Nanobody against a bacterial biotin/lipoyl attachment protein: what each change does at the interface

The residue that stands out on this part of the target is a glutamate in the strand near the start of the chain. It carries a negative charge, its neighbours are mostly small or greasy, and the nanobody lies along that strand with an arginine and a lysine both reaching for it. The target is a biotin/lipoyl attachment protein from bacteria, and the binder is a single-domain antibody (VHH).

Target sequence: MATTEVTSEVIGSVWKVEKAAGDALAEGDLIMILESMKMEIPVEAPVAGTLSELKVAPEDSVEEDQVLCLIES
Starting binder sequence: QVQLVESGGGLVQPGGSLRLSCAASGFTVSSYVMAWFRQAPGKEREGVSWLSPRGSVRTYVDSVKDRFTISRHNANNTVYLQMNMLKPEDTAIYYCAALDNLGGPQDESAVLYWGQGTQVTVSS

Folding the sequences together gives this model.
């Protein structure tokens, strides 16, 4: 069993969150959308698993390398 | 021409820390999934941690989560594994590996290159 940390590649904010803690994820599933420099940046599941923790909410600011969520596989 | 060279292993007491280094040559570490595997005495080799090429996705097996941290330093083409709160069950040969994609956890078939390994022994 493994835990995957998904971090932000940008400085920006959380625009939408499409999944909730406990949701099943397939690889490629949309988890959330960030906004950076007026661009929408999708954050997709890099692996299948369960979204075990969501560390951000809509309108939160995010920084580069900030952990956004955890996936258990 | 490709080479992965691990260092930093040794003997440490339970609760101690070690930092493993994996110096890569012949390729750029940010172009591959970089990973650490380990093989304990009498056990099959198992994956420990993976780092995506962009550095934004980090995976840890549950037995090391919150104790081990994978990182890399692109300027010196080196990958690290910081190991804290070491336990006797962490005793193993640790191998650096490069993978061309995010294969499934524990899937050695995706490994393109292996290092020679470095021994970590956690004992009183």

Numbering simply runs along each chain as shown, so it isn't an antibody numbering scheme. The structures and the binding outcomes below are all computed, and none of them has been measured in a lab. Whether any of these designs really binds is unknown.

The glutamate is the target's E5. In the starting model, the binder's R58 and K65 both form salt bridges with it. R58 sits in CDR2, the second binding loop, and that loop does most of the work: R54 pairs with the target's E9, S56 bonds to T7 and E9, V57 rests on P46, and T59 hydrogen-bonds to T4. Just after the loop, Y60 and D62 continue the backbone pairing with the target's T3 and M1. Each round below changes the working design, meaning the best one so far.

Round 1 is R to Q at position 58. The binder's R58 pairs with the target's E5 twice, through a backbone hydrogen bond and through a side-chain salt bridge. With Q58, the design is predicted to bind much worse, so R58 stays. The model finds no trustworthy placement for this variant, which means its new contacts can't be read. The likely reason is charge: glutamine is polar but neutral, so it can't form a salt bridge with E5.

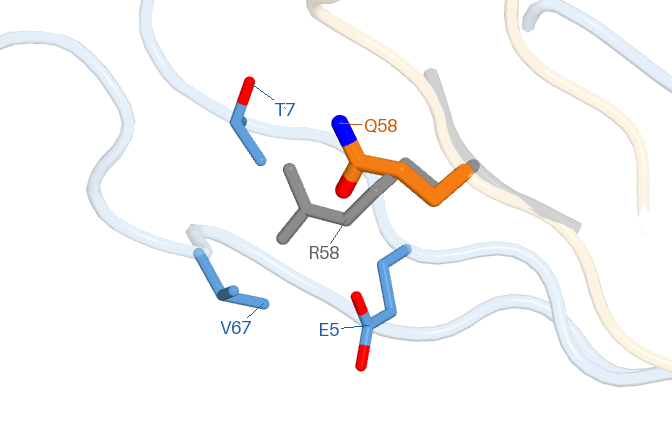
R to Q at position 58, near the target's E5, T7 and V67, with the old side chain in gray, the new one in orange and the target in blue. Only one of the repeated predictions is pictured each time, with dashes for its possible hydrogen bonds; the text goes by what most predictions agree on, which may be fewer bonds.

Round 2 makes two changes, S to Y at position 56 and G to S at position 103. The binder's S56, in CDR2, pairs with T7 through its backbone, and it also hydrogen-bonds to E9 and rests against it. G103, in CDR3 (the third binding loop), has no steady contact with the target. The pair is predicted to bind better and becomes the working design. Y56 keeps the backbone bonds to T7, now lies against S8, E9 and E64, and hydrogen-bonds to E64. S103 still has no steady contact. The larger aromatic side chain probably helps by covering more of the target, though the two changes came together and can't be scored separately.

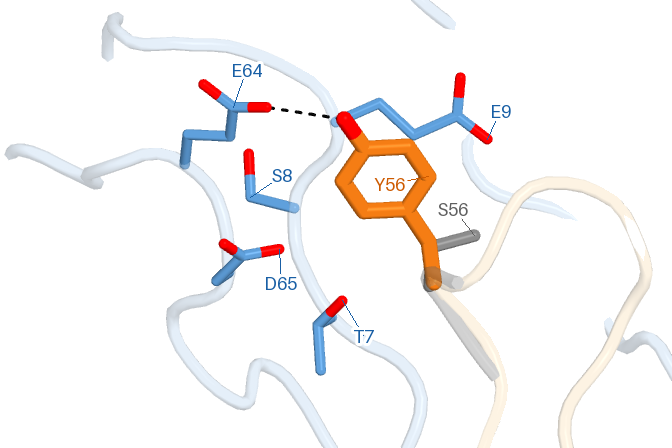
S to Y at position 56, with the target's T7, S8, E9, E64 and D65.

Round 3 returns to position 58 with R to S. The arginine still holds the target's E5 by backbone bond and salt bridge. S58 is predicted to bind much worse, and the change is dropped. Again the model offers no pose worth reading. Serine is short as well as neutral, so the loss of the positive charge facing E5 is the probable cause here too.

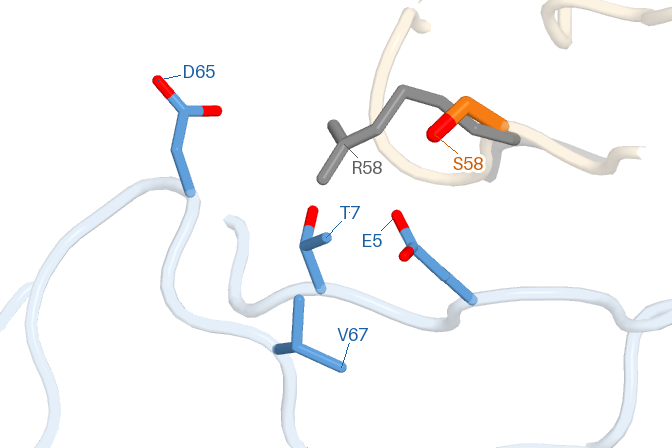
R to S at position 58, with the target's E5, T7, D65 and V67.

Round 4 is V to T at position 29, in CDR1, the first binding loop. V29 has no steady contact with the target. The variant is predicted to bind about as well as before, so the working design doesn't change. T29 makes no steady contact either, which fits a position that isn't part of the interface.

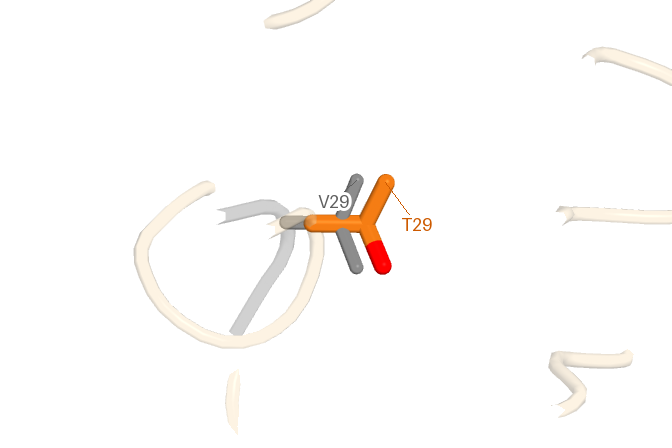
V to T at position 29, where no target residue is close enough to be drawn.

Round 5 is P to V at position 105, in CDR3. The proline only grazes the target's A2. Here too the predicted binding is essentially level, and P105 is kept. V105 loses even that light touch, while the binder's S103 picks up a hydrogen bond to the target's E27. The gain and the loss may roughly cancel, both being small.

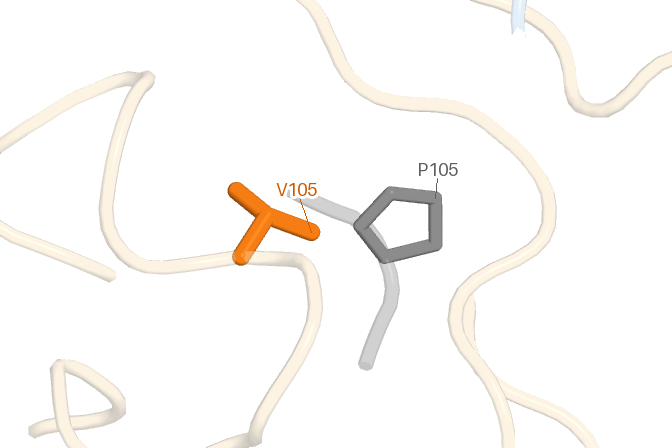
P to V at position 105, where no target residue is close enough to be drawn.

Round 6 changes two positions, Y to G at position 56 and S to G at position 103. Y56 lies against the target's S8, E9 and E64 and hydrogen-bonds to E64, while S103 touches nothing steadily. The double change is predicted to bind much worse and isn't carried forward. G56 keeps its backbone bonds to T7 but has no side chain to cover the neighbouring residues. The binder's K65 also loses its contact and salt bridge with E5. The missing aromatic ring is a plausible cause, though S103 changed in the same round.

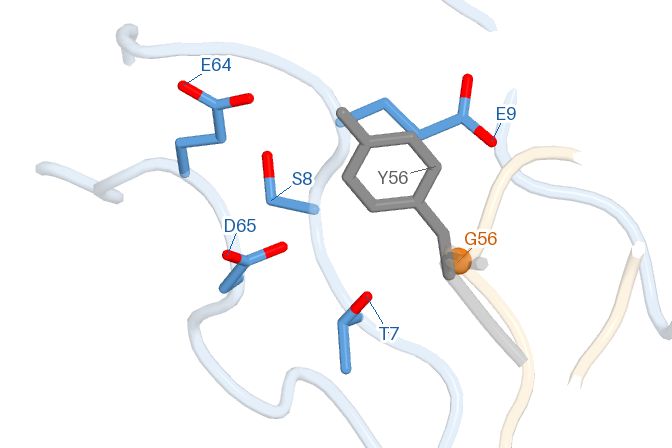
Y to G at position 56, with the target's T7, S8, E9, E64 and D65.

Round 7 is G to S at position 104, in CDR3. The glycine has no steady contact with the target. The change is predicted to bind better, and S104 joins the working design. S104 has no steady contact either, so the contacts don't explain the gain.

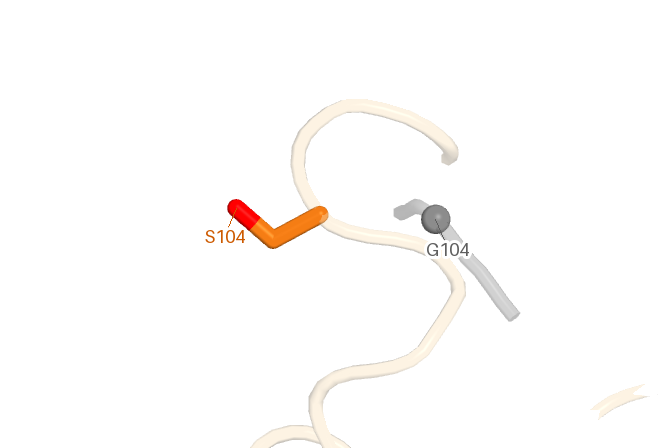
G to S at position 104, where no target residue is close enough to be drawn.

Round 8 pairs Y to K at position 56 with L to F at position 102. Y56 covers S8, E9 and E64 on the target, and the binder's L102, in CDR3, rests on V47. This pair is predicted to bind much worse, so both original residues stay. On paper the new contacts look respectable: K56 keeps the backbone bonds to T7, touches E9 and forms salt bridges with E64 and D65, and F102 still rests on V47. What goes missing is the aromatic ring and its contact with S8. The extra charge pairing seemingly doesn't make up for that, although F102 may share the blame.

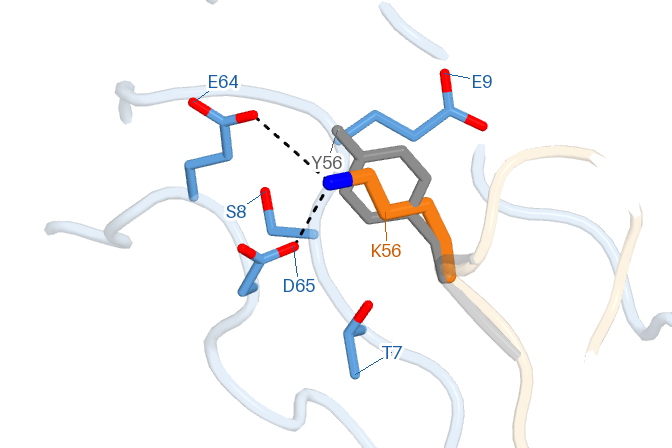
Y to K at position 56, with the target's T7, S8, E9, E64 and D65.

Round 9 takes the same two positions, now with Y to L at 56 and L to N at 102. The old contacts are as before: Y56 on S8, E9 and E64, and L102 on V47. The outcome is again predicted to be much worse, and neither change is kept. The model can't place this variant reliably. Leucine has no ring and can't hydrogen-bond to E64 through its side chain, while asparagine puts a polar group where a greasy one met V47. Either could be responsible.

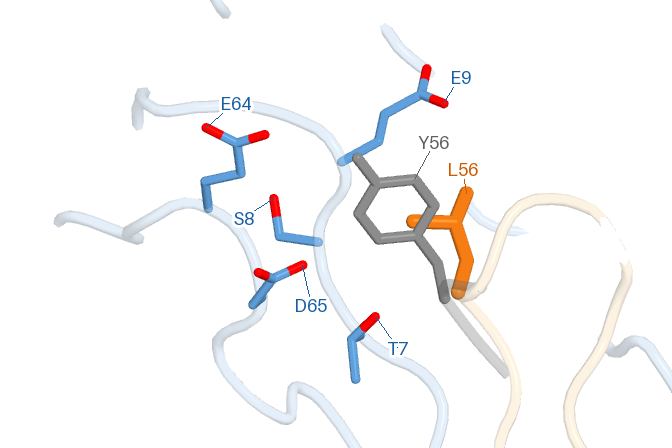
Y to L at position 56, with the target's T7, S8, E9, E64 and D65.

Round 10 is T to Y at position 59, in CDR2. The binder's T59 hydrogen-bonds to the target's T4 and rests against it. Y59 is predicted to bind much worse, and T59 remains. No dependable pose comes out, so the reason is a guess from size: tyrosine is far bulkier than threonine and may not fit so close to the strand.

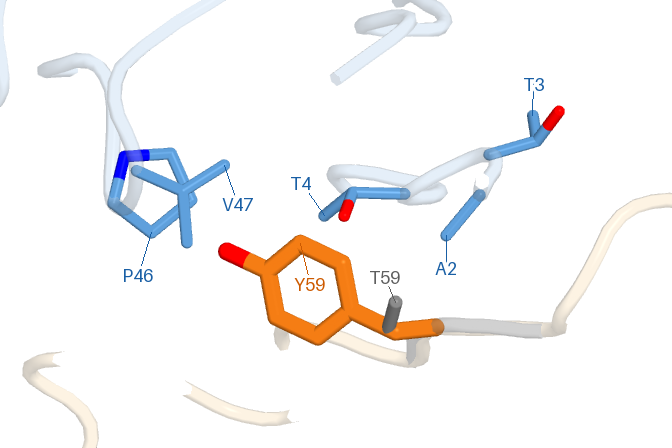
T to Y at position 59, with the target's A2, T3, T4, P46 and V47.

Round 11 makes three changes: R to K at position 54, R to Y at position 58 and L to F at position 102. In the working design R54 forms a salt bridge with the target's E9, R58 holds E5, and L102 rests on V47. The triple change is predicted to bind much worse and is set aside. None of the three new residues can be placed with confidence. Lysine keeps the charge at 54, but tyrosine removes it at 58, and that loss opposite E5 is the likeliest problem. The round can't prove it alone.

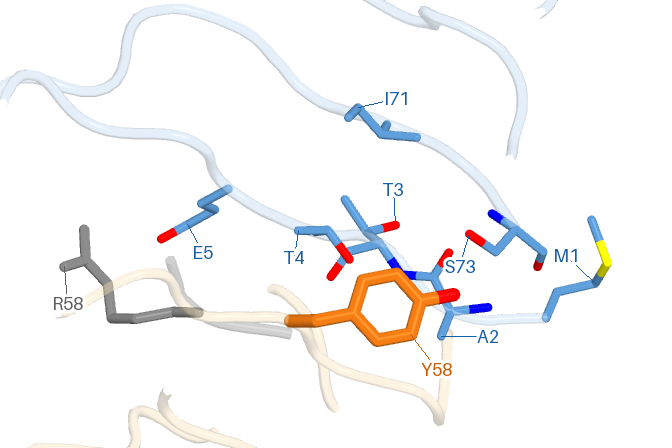
R to Y at position 58, with the target's M1, A2, T3, T4, E5, I71 and S73.

Round 12 changes three CDR2 positions: R to M at 54, Y to R at 56 and V to I at 57. R54 pairs with E9, Y56 covers S8, E9 and E64, and V57 rests on P46. Together they are predicted to bind much worse, and the working design stands. M54 has no steady contact. R56 keeps the T7 backbone bonds, touches E9 and E64, and forms salt bridges with E64 and D65. I57 reaches V6 as well as P46, while L102 loses V47. The lost charge at 54 and the lost ring at 56 are both reasonable suspects, and the round can't separate them.

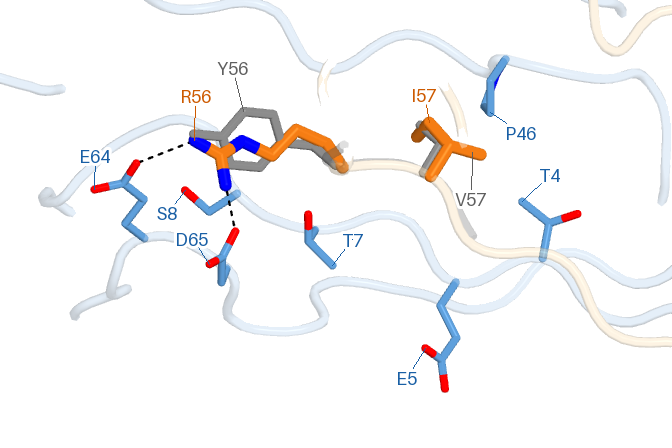
Y to R at position 56 and V to I at position 57, with the target's T4, E5, T7, S8, P46, E64 and D65.

Round 13 makes three changes in CDR3: N to E at position 101, P to F at position 105 and Q to R at position 106. None of the three old residues has a steady contact with the target. The set is predicted to bind better and becomes the working design. F105 now rests on A2, V47 and S73. R106 touches S73, and its side chain hydrogen-bonds to that residue's backbone. The binder's D62 also gains a bond to the backbone of T3. E101, however, sits near the target's E27, and two negative charges close together should be a drawback. The new greasy and polar contacts probably outweigh it, but the round doesn't say how much each change contributes.

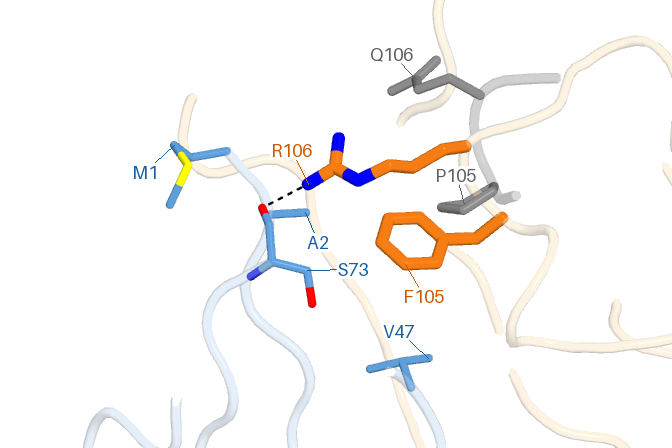
P to F at position 105 and Q to R at position 106, with the target's M1, A2, V47 and S73.

Round 14 is T to N at position 59. The threonine still bonds to the target's T4 and rests on it. N59 is predicted to bind much worse, and T59 stays. There is no reliable pose to inspect. Asparagine can hydrogen-bond too, so polarity alone doesn't seem to be enough, and its somewhat larger size may matter.

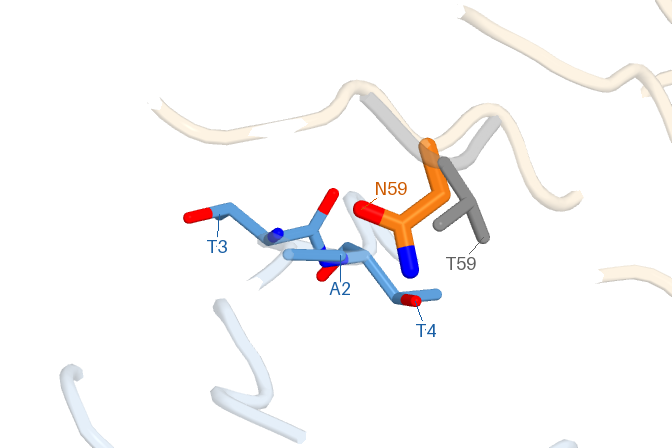
T to N at position 59, with the target's A2, T3 and T4.

Round 15 tries T to Y at position 59 again, this time with the round 13 changes in place. T59 has the same contacts with T4. The variant is once more predicted to bind much worse and is dropped. The pose is again unreadable. The new CDR3 doesn't rescue the bulky side chain, which fits the idea that space is tight here.

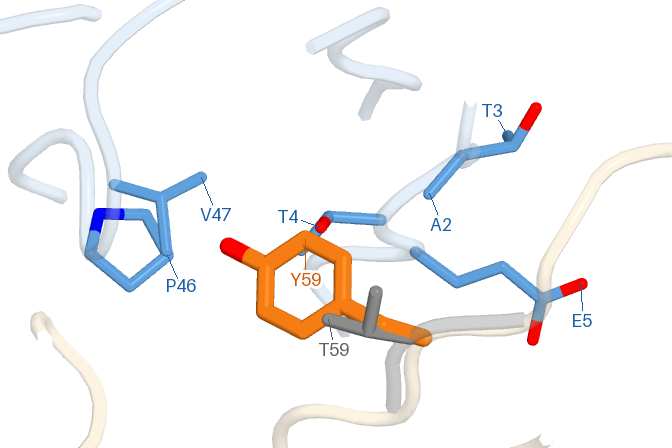
T to Y at position 59, with the target's A2, T3, T4, E5, P46 and V47.

Round 16 is F to L at position 105. The binder's F105 rests on A2, V47 and S73. L105 is predicted to bind worse, so the phenylalanine stays. The leucine makes no steady contact with the target, and S103 loses its hydrogen bond to E27. Leucine is greasy too, so it is probably the larger, aromatic side chain that counts here.

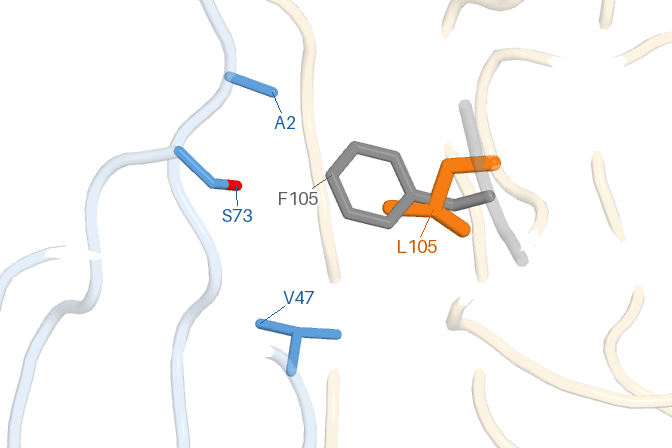
F to L at position 105, with the target's A2, V47 and S73.

That leaves the design from round 13 as the best overall. It differs from the start by S56Y, G103S, G104S, N101E, P105F and Q106R, and it is predicted to bind much better than the starting design.

Final binder sequence: QVQLVESGGGLVQPGGSLRLSCAASGFTVSSYVMAWFRQAPGKEREGVSWLSPRGYVRTYVDSVKDRFTISRHNANNTVYLQMNMLKPEDTAIYYCAALDELSSFRDESAVLYWGQGTQVTVSS

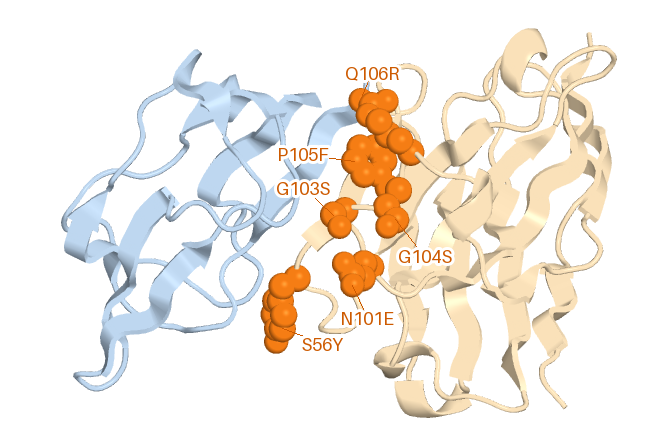
The whole final complex, with the target in pale blue, the binder in pale orange and the side chains that differ from the start as orange spheres.

So what does this target want from a binder? The predictions favor a positive charge at 58, facing E5. Glutamine and serine each fail there alone, and tyrosine fails in company. Position 59 calls for a small threonine against T4, since both asparagine and tyrosine are predicted to be much worse. Position 56 favors tyrosine, which covers S8, E9 and E64. Glycine, lysine, leucine and arginine all do much worse there, but always alongside other changes, so that lesson is strong without being isolated.

In CDR3, phenylalanine at 105 suits the patch formed by A2, V47 and S73, and the direct swap to leucine supports it. R106 adds a polar contact with S73 but was never tested alone. Serine at 104 helps for reasons the contacts don't show. R54 opposite E9 and L102 on V47 look worth keeping, though they only changed in combinations. Y60, D62 and K65 were never varied, so their value rests on their modelled contacts with M1, A2, T3 and E5.

The things to avoid are a neutral residue opposite E5, extra bulk at 59, and trading the ring at 56 for charge alone. Be wary, too, of negative charges near the target's own acids: E101 lies close to E27 and D62 close to E72, and E101 would be a sensible position to test on its own.